Substitutions in a minibinder against muconolactone delta-isomerase

The binder covered a mostly helical surface of muconolactone delta-isomerase from Nitrososphaera, where exposed hydrophobic side chains lay among charged and polar ones and alongside a short loop. All structures and binding effects described here were model predictions, and experiments might show otherwise.

Target sequence, possibly one domain of the protein: MLFLVIDTVKLEFVGPEVAVAQMKMLQQTFATYQELKEQGKIKFAYAFADSPGGIIVLDVASNDELQQVLFLLPSMPLVQRTVRPLTEIKSVEGIVSELQTIVSSMPNPEKKG

Starting binder: SKAEEVLDELFSLRKEALKADEDTYNEIVDELEELKDKQSEELKEVLSEQLNNLRMAFAVVKEERSQ

The 67-residue binder met this surface with its first and third helices. Helix 1 ran from the target's V20 past K24 and Q28 to L72, while helix 3 ran from the target's E17 past M25 and P74 to F71 and D64. Each round altered the best design so far, called the parent, and was compared with it.

Round 1. Following A3→T, near the start of helix 1, the binder was predicted to bind more tightly. Alanine had touched only the target's V20, whereas threonine also reached E17 and A21. On helix 3, the binder's E42 and V46 picked up the target's V14 and V18, respectively. The slightly larger, branched side chain probably filled space that alanine had left open. T3 was carried forward.

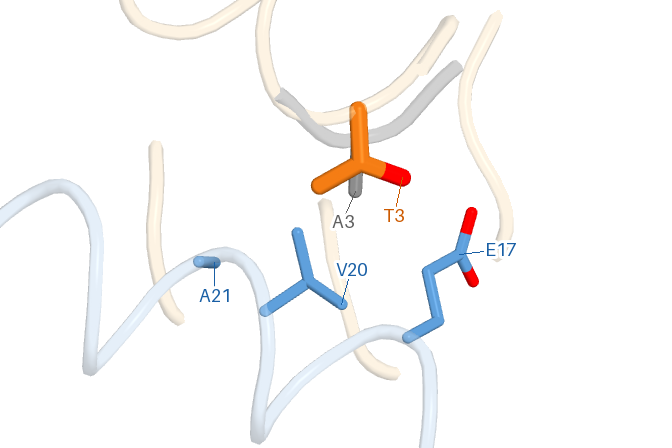
A3→T beside the target's E17, V20 and A21, with the old side chain in gray, the new one in orange and target residues in blue. These views use one predicted model apiece and draw its polar contacts as dashes; the description keeps to bonds found in a majority of the models.

Round 2. With F11→Y in helix 1 and V60→I in helix 3, engagement with the target was expected to be enhanced. Phenylalanine had rested against the target's M25, Q28 and P74. Tyrosine gave up M25 but kept the other two, and added hydrogen bonds to T32 and the backbone of Q28. Isoleucine extended valine's contact with the target's D64 to Q67, Q68 and F71. The binder's L7 also gained packing against M25 and a backbone hydrogen bond to Q28, though its Q50 stopped packing against P74. Both the added hydroxyl and the added bulk plausibly helped, but neither was tested alone. Both substitutions passed into the parent.

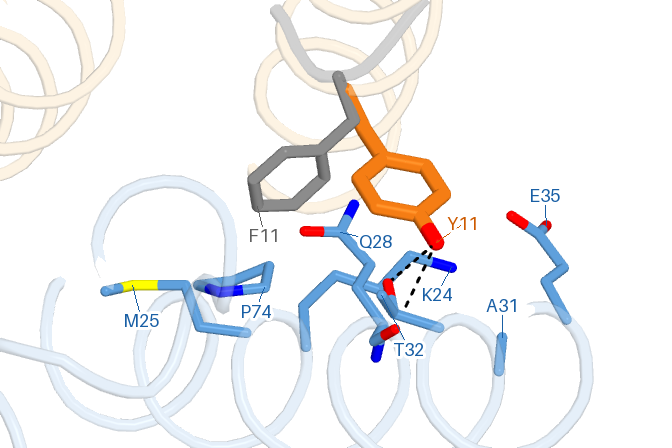
F11→Y among the target's M25, Q28, T32 and P74.

Round 3. Against the target, D8→E in helix 1 made for a far worse predicted binder. Aspartate had formed a salt bridge with the target's K24 and a hydrogen bond with Q28. Glutamate kept the salt bridge but lost Q28, as did the hydrogen bonds from the binder's L7 and Y11. New hydrogen bonds from the binder's N53 to the backbone of the target's F71 and L72 did not compensate. Since the charge was unchanged, the extra length probably disturbed the fit around Q28. The parent kept D8.

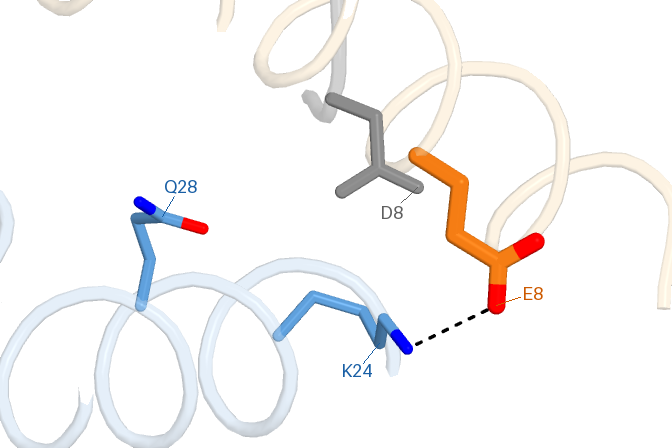
D8→E beside the target's K24 and Q28.

Round 4. After L7→I in helix 1, the binder was computed to bind far less tightly. Leucine had lain against the target's A21, K24 and M25, with its backbone hydrogen-bonded to Q28. Isoleucine held only A21 and K24, and the binder's Y11 lost its bond to the Q28 backbone. The two side chains are the same size, but isoleucine branches closer to the main chain, a shape that seemed less able to reach M25. The substitution was dropped.

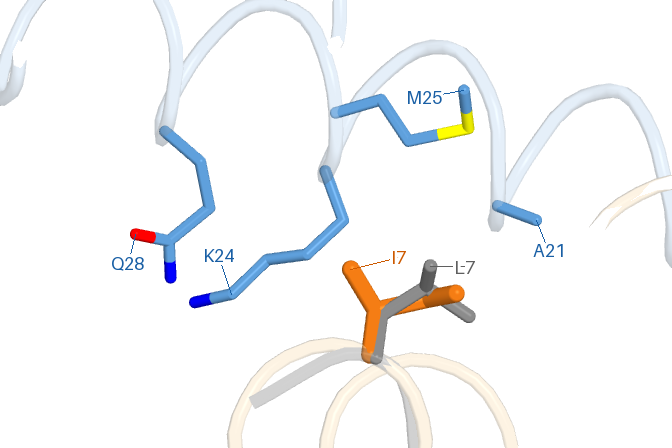
L7→I against the target's A21, K24, M25 and Q28.

Round 5. When the binder took on Q50→Y in the middle of helix 3, its modelled engagement was severely impaired. Glutamine had touched the target's M25 and hydrogen-bonded to the backbone of P74. Tyrosine stayed against M25 but bonded to Q28 instead. The binder's Y11 lost its hydrogen bonds to the target's Q28 and T32, and L7 lost M25. Replacing the amide apparently cost both the link to the target's loop and the seating of helix 1. Q50 remained in the parent.

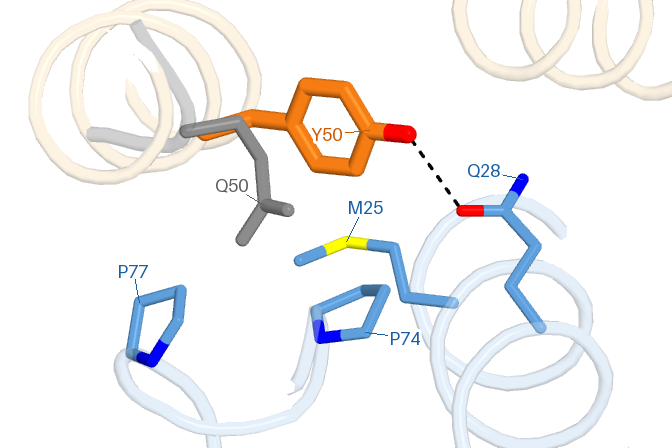
Q50→Y near the target's M25, Q28, P74 and P77.

Round 6. L18→M, toward the end of helix 1, made for a better binder in the predictions. Leucine had contacted the target's L72 alone, and methionine kept that contact while reaching Q68. Its longer, flexible, unbranched chain probably let it spread across this edge of the site while staying hydrophobic. M18 was carried forward.

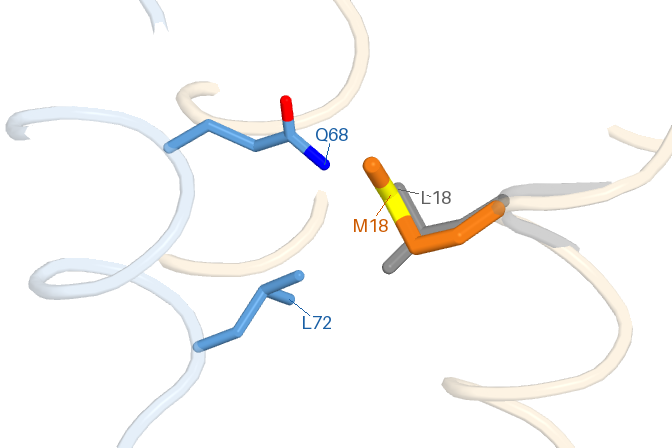
L18→M beside the target's Q68 and L72.

Round 7. Following R14→Y in helix 1, predicted binding was much weaker. Arginine had lain along the target's L72 and hydrogen-bonded to its backbone, whereas tyrosine found no stable contact. The binder's Y11 and Q50 also lost their bonds to the backbone of the target's T32 and P74, respectively. Arginine offers a long, flexible stem tipped with hydrogen-bond donors, which a rigid ring evidently could not replace. The parent was retained.

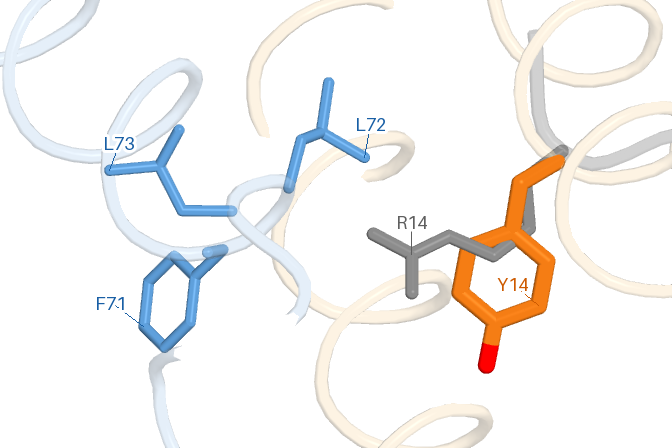
R14→Y near the target's F71, L72 and L73.

Round 8. With L7→I in helix 1 and E42→D at the start of helix 3, engagement was expected to be greatly impaired. Isoleucine again lost the target's M25 and the backbone bond to Q28, and the binder's Y11 lost its hydrogen bonds to Q28 and T32. Aspartate kept glutamate's contact with the target's V14 and no longer sat close to the like-charged E17. Any relief from repulsion did not rescue the pair, and round 4 suggested that L7→I was enough to explain the decline. Neither was kept.

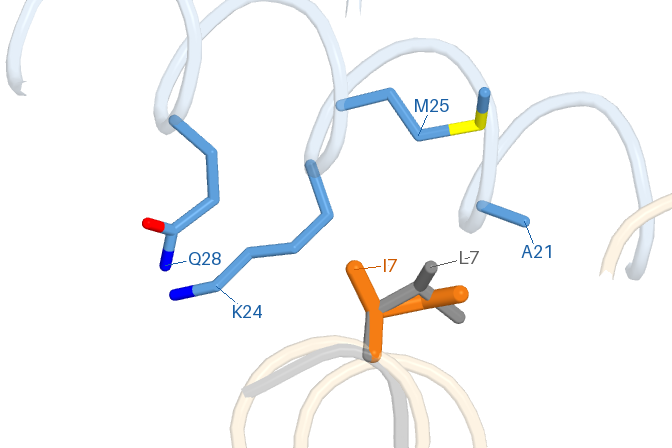
L7→I with the target's A21, K24, M25 and Q28.

Round 9. Together, Q50→H and L54→D in helix 3 made for a far worse modelled binder. Histidine packed against the target's M25 and P74 but lacked glutamine's hydrogen bond to the P74 backbone. Position 54 only grazed the target's L72, as either leucine or aspartate. The binder's Y11 lost its bonds to the backbone of Q28 and T32. The missing loop bond echoed round 5, although a new charge beside a hydrophobic patch may also have hurt. Both were discarded.

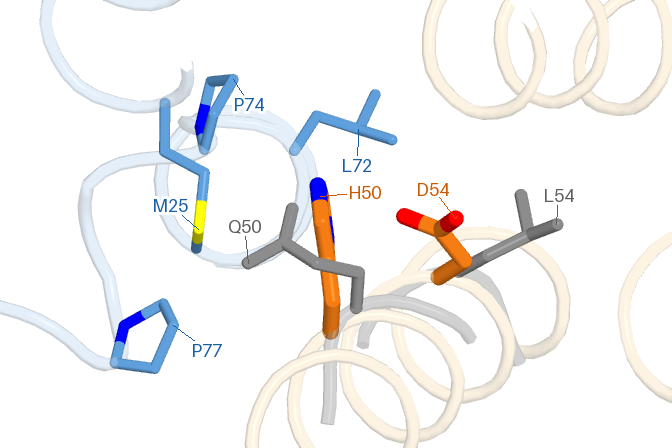
Q50→H and L54→D near the target's M25, L72, P74 and P77.

Round 10. Following R14→E in helix 1 and Q50→E in helix 3, the binder was predicted to bind less tightly. Glutamate at 14 lost arginine's hold on the target's L72, and glutamate at 50 kept M25 but lost the P74 backbone. A carboxylate cannot donate a hydrogen bond to a backbone carbonyl, which could account for both lost bonds. The binder's E4 also came away from the target's K24, and L7 from M25 and Q28. The two effects could not be separated, and the parent stood.

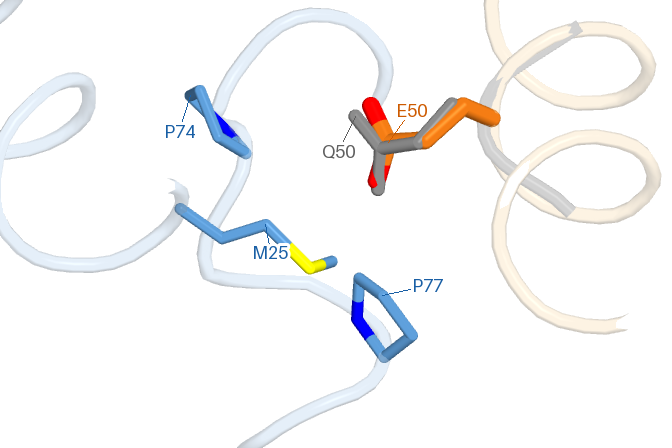
Q50→E beside the target's M25, P74 and P77.

Round 11. When the binder took on I60→L and E64→M near the end of helix 3, its computed engagement was roughly preserved. Leucine touched the same target residues as isoleucine: D64, Q67, Q68 and F71. Methionine replaced an acid that had sat near the target's D64, and packed against D64, E65 and Q68. The contacts did not explain why this apparent gain brought no benefit. Neither substitution was adopted.

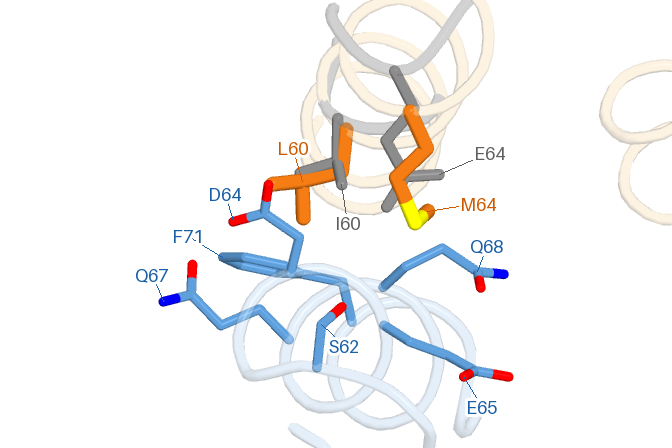
I60→L and E64→M facing the target's D64, E65, Q67, Q68 and F71.

Round 12. L43→F, early in helix 3, made for an essentially unchanged predicted binder. Leucine had touched the target's E17, and phenylalanine added A21. The binder's T3 gained a hydrogen bond to E17, and its E42 no longer lay close to that acid. This end of the site appeared to have room for a ring without rewarding it. The parent kept L43.

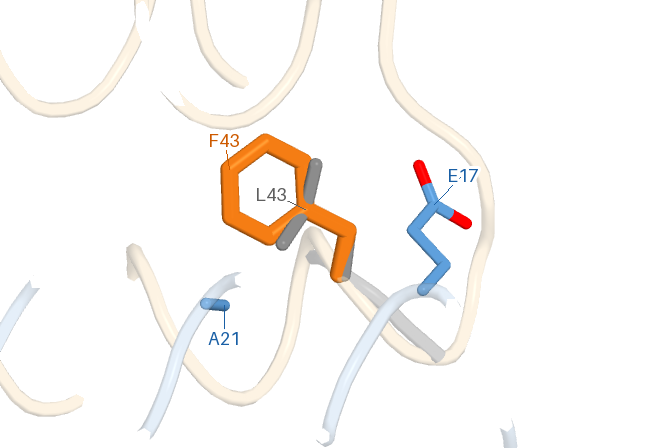
L43→F against the target's E17 and A21.

Round 13. After Q50→F in helix 3, the binder was expected to bind far less tightly. Phenylalanine kept neither glutamine's contact with the target's M25 nor its bond to the P74 backbone, and made no lasting contact of its own. Every replacement tried here had lost that bond, which suggested that the amide mattered more than added hydrophobic surface. Q50 stayed.

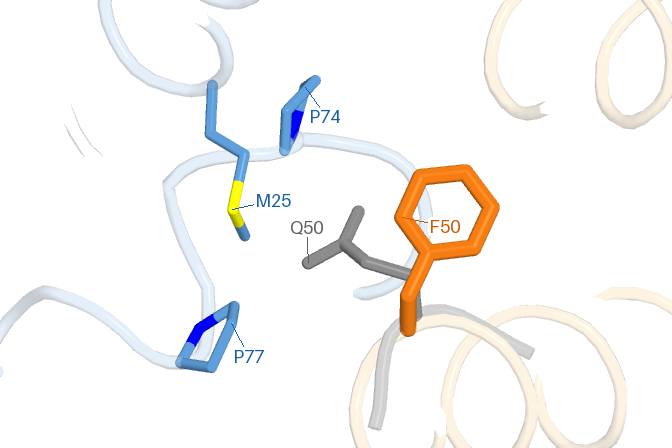
Q50→F near the target's M25, P74 and P77.

Round 14. With E4→D and D8→S in helix 1, predicted engagement was impaired. Aspartate at 4 lost glutamate's contact with the target's V20 but formed a salt bridge with K24, while serine at 8 offered K24 a hydrogen bond in place of the former salt bridge. As in round 3, the binder's L7 lost M25, and both L7 and Y11 lost hydrogen bonds to Q28. Pairing with the lysine thus seemed insufficient, though neither substitution was isolated. Both were dropped.

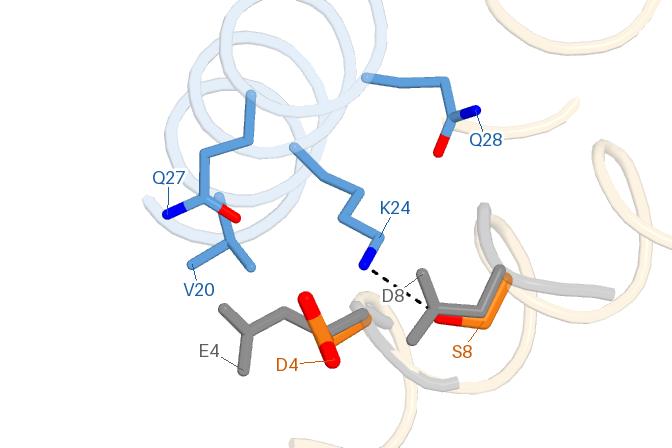
E4→D and D8→S around the target's V20, K24 and Q28.

Round 15. Against the target, Y11→I in helix 1 with L43→F in helix 3 made for a much worse computed binder. Isoleucine still touched the target's Q28 and P74 but could not make tyrosine's hydrogen bonds to Q28 and T32. Phenylalanine again added A21 to the contact with E17. Elsewhere, the binder's Q50 lost M25 and its N53 lost F71. Because L43→F alone had been about neutral, removing the tyrosine was the likely cause. The parent was unchanged.

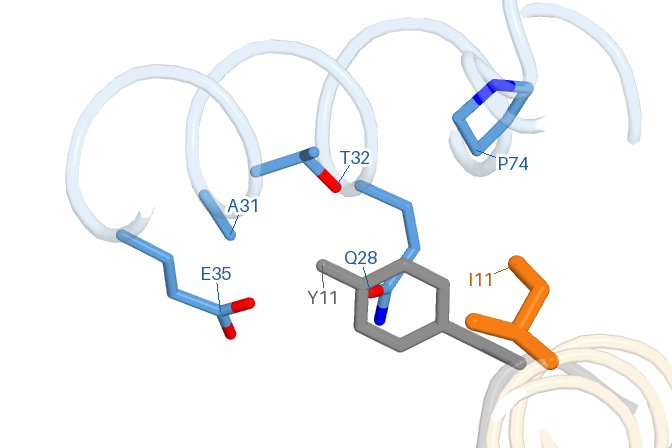
Y11→I among the target's Q28, T32 and P74.

Round 16. Following E33→I in helix 2, the binder was predicted to bind about as tightly as the parent. Neither side chain made a persistent contact with the target, which probably explained the indifference. The binder's Y11 lost its bond to the backbone of the target's T32 without evident cost. The substitution was not kept.

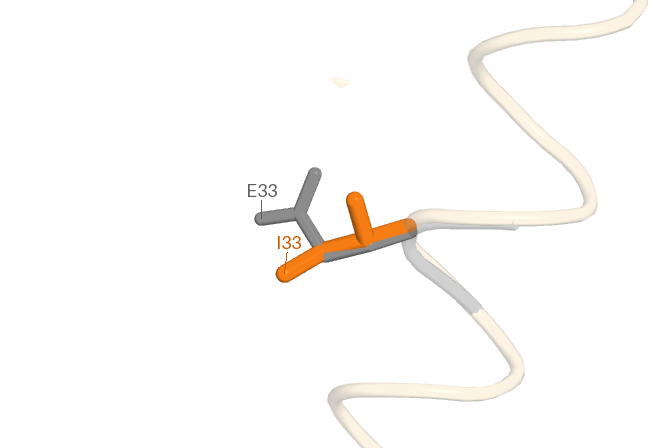
E33→I, with no target residue close enough to be drawn.

The best design overall came from round 6 and carried A3→T, F11→Y, L18→M and V60→I. It was predicted to be a far better binder than the start, with a confidently modelled interface.

Final binder: SKTEEVLDELYSLRKEAMKADEDTYNEIVDELEELKDKQSEELKEVLSEQLNNLRMAFAIVKEERSQ

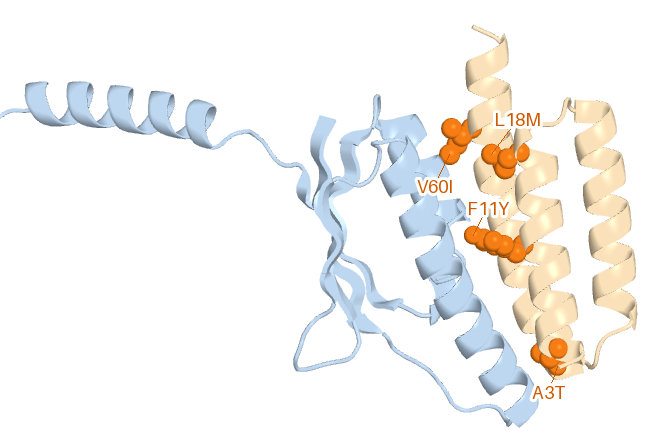
The whole final complex, with the target in pale blue, the binder in pale orange and side chains that differ from the start as orange spheres.

The predictions favored a binder that packed against the target's M25 and hydrogen-bonded around Q28 and the L72–P74 loop. On helix 1, that meant leucine at 7 to reach M25, a short acid at 8 for K24, tyrosine at 11 for Q28 and T32, and arginine at 14 for the L72 backbone. On helix 3, it meant glutamine at 50 for the P74 backbone. At the margins, modestly greater reach was favored: threonine at 3, methionine at 18 and, tested only alongside Y11, isoleucine at 60. Binder positions 33 and 43, and 60 with 64, tolerated the replacements tried without predicted gain. The changes to avoid were isoleucine at 7 or 11, a longer acid at 8, and rings or acids at 14 and 50, though several of these were seen only in pairs. In the core, even conservative substitutions carried large predicted costs.